The binder covers a helical stretch and a neighbouring strand, with their adjoining loops, on an OB-fold domain protein from Trifolieae related to the replication protein A 70 kDa DNA-binding subunit. All structures and binding effects here are computed, not measured.

Target sequence: MAGRFDFLCDAVPGRTSWRFKVRVSRIWEVTGYMRADQVNAVEMVLLDSKGGKIQATLRKQLLYLFQRMLEEELVYVMSFFTVTPSSGAYRSTHHPYKLVFQMKTRIELCESPEIPRYGLSLSTIAEISAVRG

Starting antibody Fv: VH: QVQLVQSGAEVKKPGASVKVSCKAFGYTFTYYFMHWVRQAPGQGLEWVGWIYPRKGDTNYAQKFQGRVTMTRDTSISTAYMELSRLRSDDTAVYYCARDKDFTYIFAIWGQGTMVTVSS VL: DIQMTQSPSSVSASVGDRVTIACRASESIDDGLNWYQQRPGKAPQLLIYAADDLHSGVPSRFSGSGSGTDFTLTINSLQPEDFATYYCQQFFTENITFGGGTKLEIK

Computed backbone of the complex, before any changes:
Amino acid sequence: MAGRFDFLCDAVPGRTSWRFKVRVSRIWEVTGYMRADQVNAVEMVLLDSKGGKIQATLRKQLLYLFQRMLEEELVYVMSFFTVTPSSGAYRSTHHPYKLVFQMKTRIELCESPEIPRYGLSLSTIAEISAVRG
Amino acid sequence: QVQLVQSGAEVKKPGASVKVSCKAFGYTFTYYFMHWVRQAPGQGLEWVGWIYPRKGDTNYAQKFQGRVTMTRDTSISTAYMELSRLRSDDTAVYYCARDKDFTYIFAIWGQGTMVTVSS
Amino acid sequence: DIQMTQSPSSVSASVGDRVTIACRASESIDDGLNWYQQRPGKAPQLLIYAADDLHSGVPSRFSGSGSGTDFTLTINSLQPEDFATYYCQQFFTENITFGGGTKLEIK
Repeated sequence: MAGRFDFLCDAVPGRTSWRFKVRVSRIWEVTGYMRADQVNAVEMVLLDSKGGKIQATLRKQLLYLFQRMLEEELVYVMSFFTVTPSSGAYRSTHHPYKLVFQMKTRIELCESPEIPRYGLSLSTIAEISAVRG
Repeated sequence: QVQLVQSGAEVKKPGASVKVSCKAFGYTFTYYFMHWVRQAPGQGLEWVGWIYPRKGDTNYAQKFQGRVTMTRDTSISTAYMELSRLRSDDTAVYYCARDKDFTYIFAIWGQGTMVTVSS
Repeated sequence: DIQMTQSPSSVSASVGDRVTIACRASESIDDGLNWYQQRPGKAPQLLIYAADDLHSGVPSRFSGSGSGTDFTLTINSLQPEDFATYYCQQFFTENITFGGGTKLEIK
């Protein structure tokens, strides 16, 4: 079904043919253990029209394909991800899973005023504080 | 319809410069990289570089670094490639091509611009 | 830089034949390979991207396979309009390279 979008709240491991319309609400570089001057990955928080949020990882090997297009606040149609458990000390969303970019991942810049600009809700803020606390 | 329309053929002398244009139709020009690829007569394809029209930043193949300049005019949805200090082995058809999804997959091609460098 | 070697450089075949064209990368490129068709006097056209994904509008008689270093383009039931030169292209690195091409001639 061309033109239909999946929602972030439904993301689960085992399926890769996802198609999301999302805003990049945060984006940041992660440096390597041994080389603080080298980018090891780019991390981001994606927000969809239902207010769902998920963290996504762009690993070092794929930076050249995607990093220059990805900007905070812009809206994209993004598809084809690996979905994996979200873990570690640096969780930025409540979602139990995260998206991982792969060679076949596609991103297309688009217009979508219906996706919230700031990407946070009162519930989301409380959830982040509790997890970190 | 998505279409790329390039400027006409050019004949140049060695040492001169050439500027080829590529006008985009049917899509949002600033959303996609624009690539340039050339093909010498009877030869294969050679990537020259890309421009990202939204930001204006570029990436050139090392062979062309220092001789090629890619620019754009977003008000008329047009990309440009200028090649300087021409020599006879720059004789080629120069294509613009739009990538598919920022993945160097050249889904849409212009018709090509023949550039001939001869004394 | 990643070198792409196509073989054969040319092939003659009849309408209805099955044709295979090979492309080898000098190092692993995972599935980061595209195939293009160029008819005489025309711009190249995308056939297959990411090793095995068929571009929209391309006939199903075209298929791609392979990963790592060895890739194949297959044309099942060759048609007269398939007379062209075929190029592979890697996009595993930002230093884009093409194969040398394979010219398909109709007997």

Binder residues carry H: for the heavy chain or L: for the light, and target residues have no prefix. Numbering is sequential along each chain. Each mutant is made from the parent, the best design so far.

Seemingly, the H:F33Y mutant's predicted affinity is far lower than the parent's. In CDR-H1, H:F33 only grazes R68, yet with tyrosine the model cannot place the binder reliably. The added hydroxyl may lack room or a partner, though the contacts do not explain so large a loss. The starting design stays.

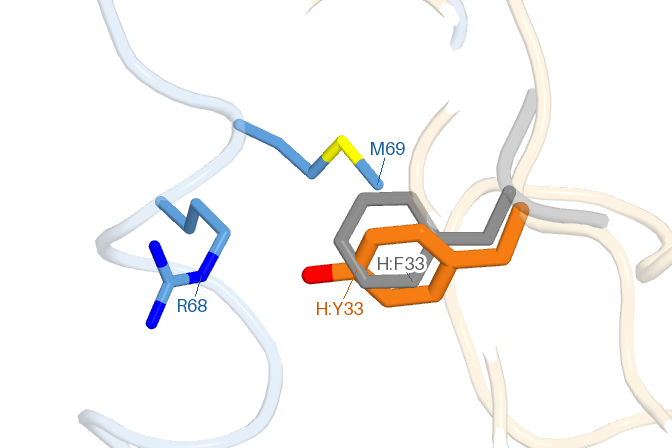
H:F33Y beside R68 and M69, with the old side chain gray, the new one orange and target residues blue. Each close-up shows one of several predicted models, with close polar atoms joined by dashes; the description keeps to bonds found in a majority of the models.

After H:T103G and H:Y104M, the binder is expected to gain affinity over the parent. In CDR-H3, glycine gives up threonine's packing on L65 and F66, while methionine keeps tyrosine's contacts with Y64 and L65. Elsewhere, H:K55 gains a hydrogen bond to the R68 backbone. A slimmer, more flexible loop may settle better against the helix, though neither change is isolated. Both are carried forward.

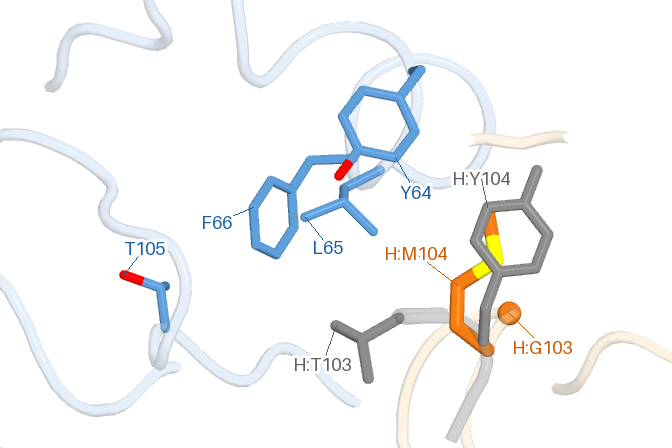
H:T103G and H:Y104M with Y64, L65, F66 and T105.

The modelled affinity conferred by H:Y31N and H:Y32F trails the parent's by a wide margin. In CDR-H1, asparagine keeps L109 but loses C110, and phenylalanine, lacking the hydroxyl, loses both the hydrogen bond and the packing with E108. E71 also loses its packing with H:R54 and its salt bridge with H:K55, suggesting that the disturbance spreads to CDR-H2. Both tyrosines stay.

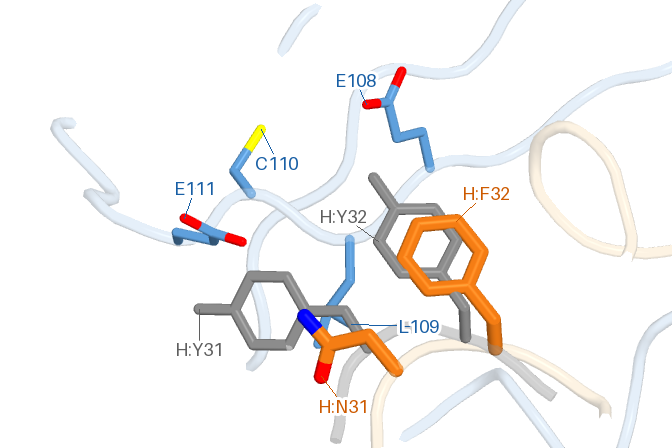
H:Y31N and H:Y32F with E108, L109, C110 and E111.

Given H:K55N and L:T93L, the model expects greatly diminished binding. H:K55 in CDR-H2 pairs with E71 and hydrogen-bonds to the R68 backbone, whereas L:T93 in CDR-L3 merely brushes Y64. No dependable pose emerges. A short, neutral asparagine cannot replace the salt bridge, a plausible cause, although the leucine may contribute. Neither is kept.

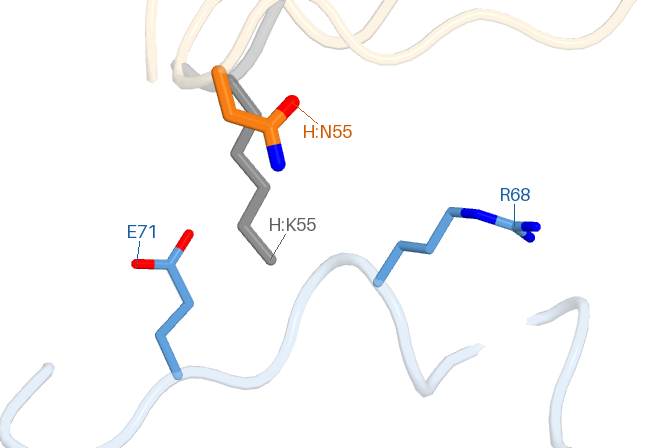
H:K55N with R68 and E71.

Against the target, the H:F33H, H:D101Y form is predicted to perform worse than the parent. Histidine packs against M69, where phenylalanine only skimmed R68. In CDR-H3, tyrosine lies against R106 and E108 but forfeits aspartate's salt bridge to R106, and H:K55 loses its backbone bond to R68. The new packing apparently fails to repay these polar losses, and the parent stands.

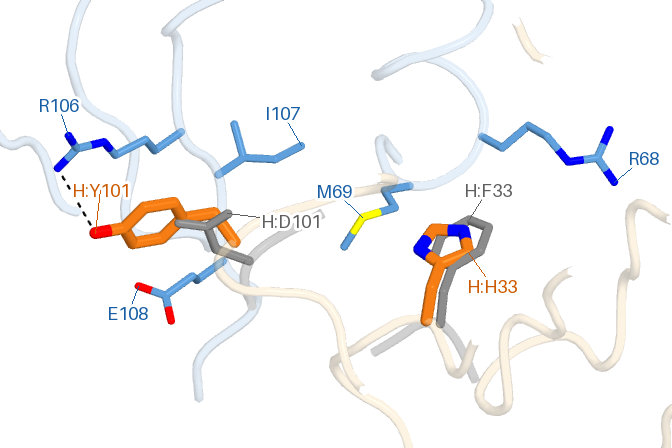
H:F33H and H:D101Y with R68, M69, R106 and E108.

All told, the H:Y31I, L:D31Y, L:F92V mutant is computed to bind much more weakly. In the parent, H:Y31 rests on L109 and C110, L:D31 in CDR-L1 meets K104, and L:F92 in CDR-L3 covers M103 while its backbone bonds to Y64. The mutant's placement is uncertain. Two smaller, branched side chains may cover less surface than the rings did, but no single change can be blamed. All are dropped.

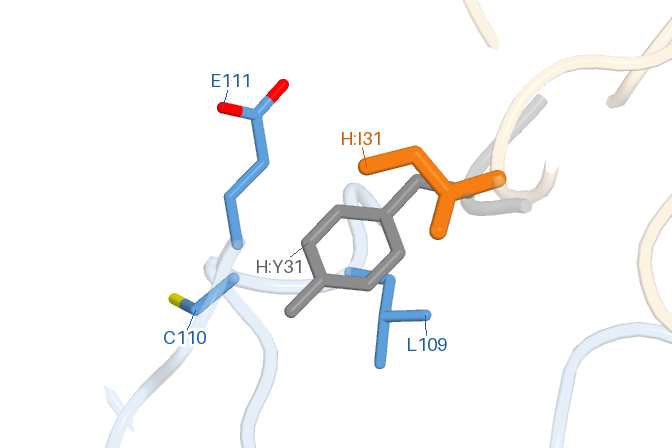
H:Y31I with L109, C110 and E111.

With L:A50E, L:F92L and L:T93L, predicted affinity appears far lower than the parent's. L:A50 in CDR-L2 sits against K104, L:F92 engages M103 and Y64, and L:T93 hardly reaches Y64. The model finds no convincing complex. Glutamate complements lysine in charge but may be too large here, and either leucine could also disturb the fit. The parent is retained.

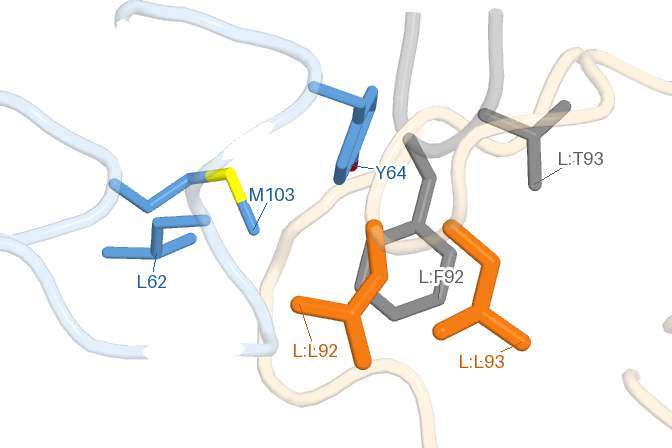
L:F92L and L:T93L with L62, Y64 and M103.

After H:Y52D, H:F102S and L:F91W, the binder shows a large predicted loss in affinity. H:Y52 in CDR-H2 normally lies on M69, H:F102 in CDR-H3 on L65 and R106, and L:F91 in CDR-L3 on M103, with a backbone bond to Y64. Swapping two rings for small polar groups while enlarging a third may spoil this packing, but there is no trustworthy pose to check. None is adopted.

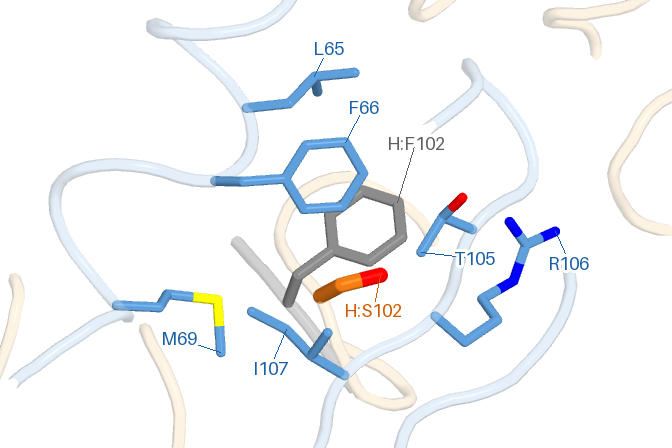
H:F102S with L65, F66, M69 and R106.

The computed affinity conferred by H:Y52I trails that of the parent. Tyrosine leans on M69, whereas isoleucine contacts R68 instead. Since this change comes alone, it suggests that hydrophobicity is not enough, and that a flat ring suits the methionine better. H:Y52 stays.

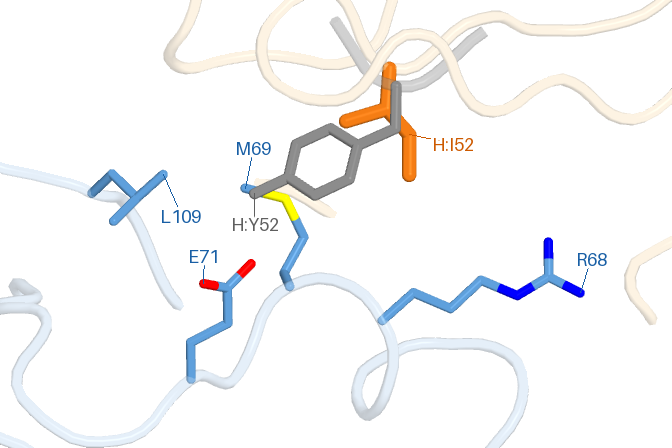
H:Y52I with R68, M69, E71 and L109.

Given H:W50Q and H:D101E, the model expects essentially unaltered binding. In CDR-H2, glutamine replaces tryptophan's packing on R68 with a hydrogen bond. Glutamate touches R106 and E108, but loses the R106 salt bridge and brings its charge close to that of E108. H:F33 gains packing on R68, while H:K55 loses its backbone bond there. Gains and losses may cancel, and the parent is unchanged.

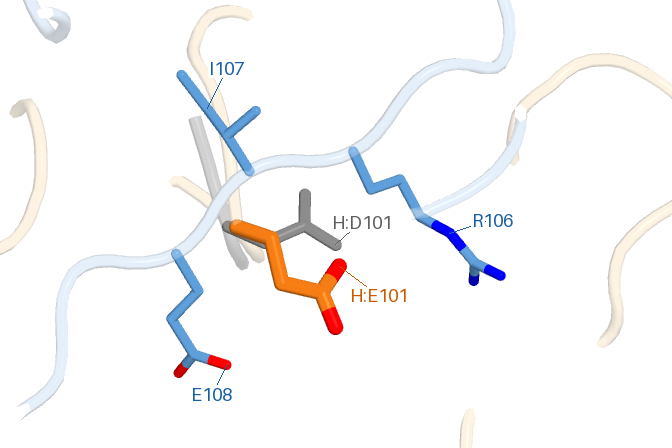
H:D101E with R106, I107 and E108.

The H:W50Y, H:R54A form is predicted to perform far worse than the parent. In CDR-H2, H:W50 lies against R68, and H:R54 spans E71 and L74, forming a salt bridge with E71. The mutant has no reliable binding mode. Alanine offers neither arginine's reach nor its charge, and tryptophan was replaceable in the previous mutant, so H:R54A is the likelier cause, though unproven. Both are discarded.

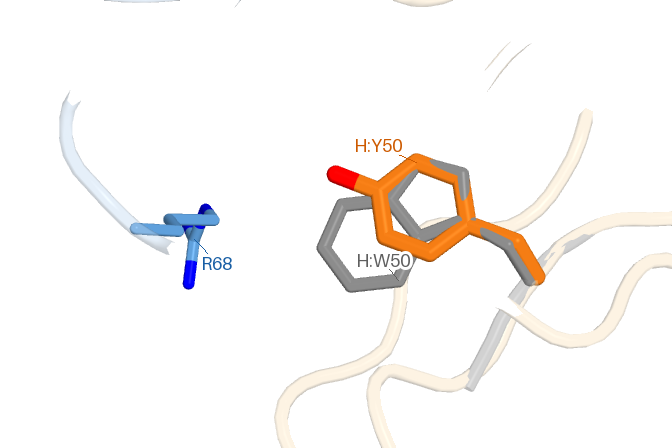
H:W50Y with R68, the mutant laid onto the parent's pose.

Overall, the H:I105D, L:D52Q mutant is modelled as binding more weakly. H:I105 in CDR-H3 just reaches R106, and L:D52 in CDR-L2 forms a salt bridge with K104. Neither replacement holds a steady target contact, and H:M104 slips off Y64. The lost charge pair, a shifted CDR-H3, or both could be responsible. The parent stays.

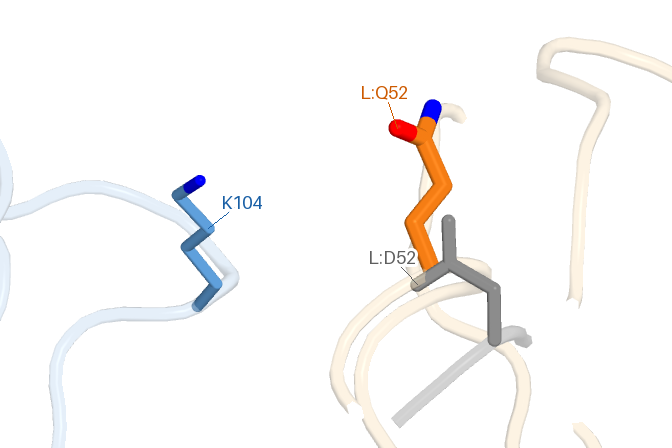
L:D52Q with K104.

The H:F102N mutant's predicted affinity is higher than the parent's. Phenylalanine packs against L65 and R106; asparagine instead meets F66 and R106 and hydrogen-bonds to the latter, although L:Y49 loses its packing on R106. This CDR-H3 position seems to suit a compact amide that can bond to the strand better than a nonpolar ring. The mutant becomes the parent.

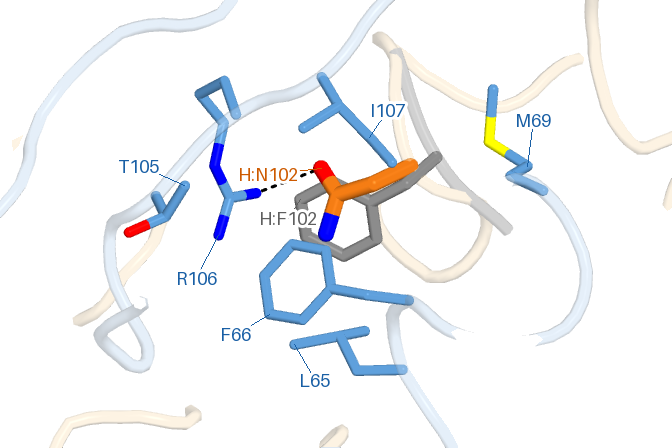
H:F102N with L65, F66, T105, R106 and I107.

After H:R54Q, H:N102Y and L:I29F, a steep loss in affinity is expected. Glutamine removes the charge that pairs with E71, tyrosine replaces the amide bonded to R106, and phenylalanine adds bulk where L:I29 in CDR-L1 scarcely meets M103. The complex cannot be modelled with confidence, so any of these may matter, though the result echoes the earlier mutant lacking H:R54. None goes forward.

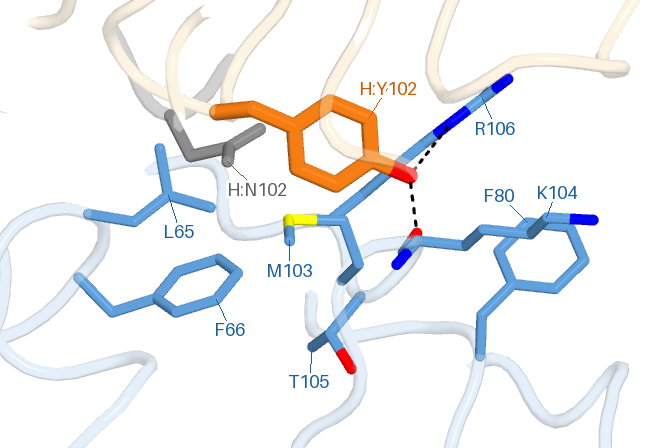
H:N102Y with L65, F66, T105 and R106.

The predicted affinity conferred by H:D101Y, L:F92W and L:E94W falls short of the parent's. Both CDR-L3 tryptophans preserve the old contacts, L:W92 with M103 and Y64, and L:W94 with Y64. H:Y101 still touches R106 but loses the salt bridge and the E108 packing. Both mutants containing H:D101Y fare worse, which casts suspicion on it without isolating it. The parent holds.

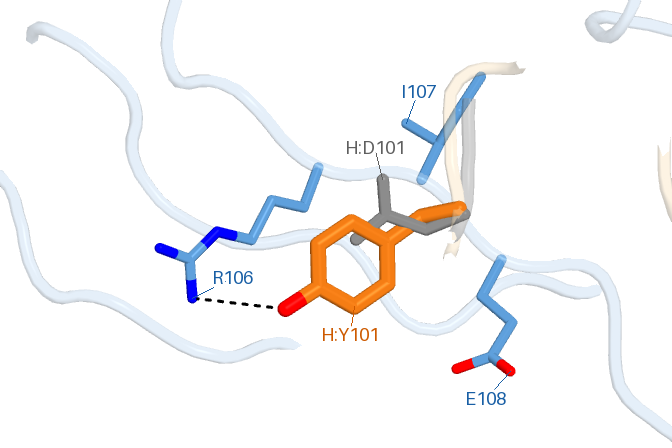
H:D101Y with R106, I107 and E108.

Given H:M104F, L:D31G and L:F91Y, the model expects about the same binding. H:F104 keeps Y64 and L65, L:Y91 keeps Y64, L65 and M103, and glycine sheds only glancing contacts with M103 and K104. H:N102 gains a hydrogen bond to the T105 backbone as H:D101 leaves E108. The largely conserved packing probably explains the tie, and the changes are not adopted.

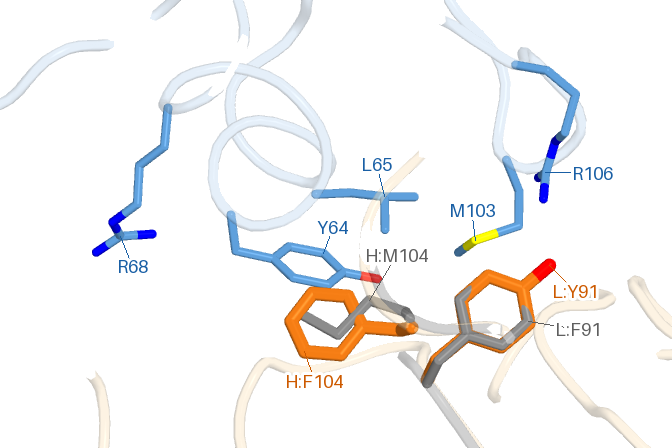
L:F91Y and H:M104F with Y64, L65, R68 and M103.

Against the target, the H:K55R, H:D99E, L:F91Y form is predicted to perform better than the parent. Arginine keeps lysine's E71 salt bridge and R68 backbone bond, and L:Y91 repeats phenylalanine's contacts. In CDR-H3, H:D99 has no stable partner on the target, but glutamate, one carbon longer, forms a salt bridge with R68. H:M104 gains packing on R68 and L:D31 on M103, while H:Y52 leaves M69. The new charge pair is a plausible explanation, though untested alone. All three are kept.

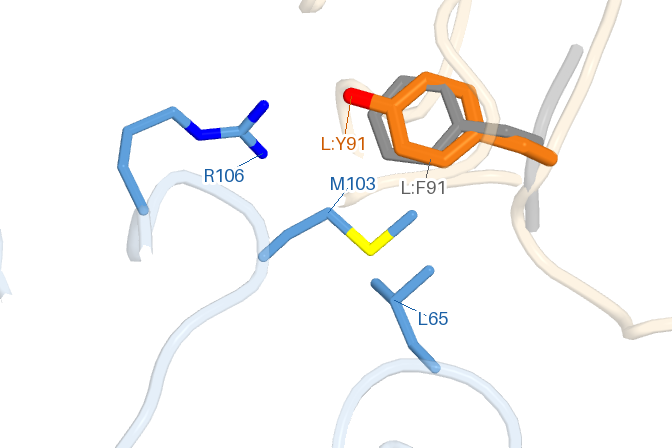
L:F91Y with L65, M103 and R106.

This mutant is the best design overall, predicted to bind far better than the start. It carries H:K55R, H:D99E, H:F102N, H:T103G, H:Y104M and L:F91Y.

Final sequence: VH: QVQLVQSGAEVKKPGASVKVSCKAFGYTFTYYFMHWVRQAPGQGLEWVGWIYPRRGDTNYAQKFQGRVTMTRDTSISTAYMELSRLRSDDTAVYYCAREKDNGMIFAIWGQGTMVTVSS VL: DIQMTQSPSSVSASVGDRVTIACRASESIDDGLNWYQQRPGKAPQLLIYAADDLHSGVPSRFSGSGSGTDFTLTINSLQPEDFATYYCQQYFTENITFGGGTKLEIK

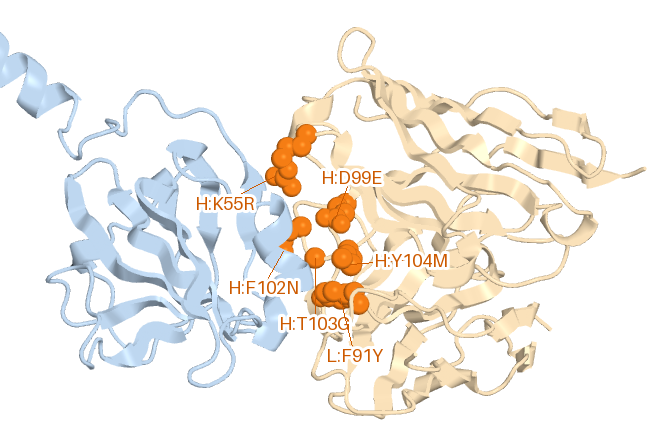
The whole final complex, with the target pale blue, the binder pale orange and side chains that differ from the start as orange spheres.

The predictions favor a binder that matches this target's charges: basic side chains at H:54 and H:55 for E71, a long acid at H:99 for R68, aspartate at H:101 for R106, and acids at L:52 and L:53 for K104. Along the strand, they favor asparagine at H:102, which in the final model bonds to T105, R106 and I107, and tyrosines at H:31 and H:32 for E108, L109 and E111. The patch of Y64, L65 and M103 suits aromatic rings at L:91 and L:92, and methionine or phenylalanine at H:104 beside glycine at H:103.

The clearest things to avoid are tyrosine at H:33, where phenylalanine ends up against R68 and M69, and isoleucine at H:52. With less certainty, because the changes come in groups, the predictions also disfavor neutralizing the partners of E71 or K104, replacing the tyrosines at H:31 and H:32, putting tyrosine at H:101, and trading the L:92 ring for an aliphatic side chain.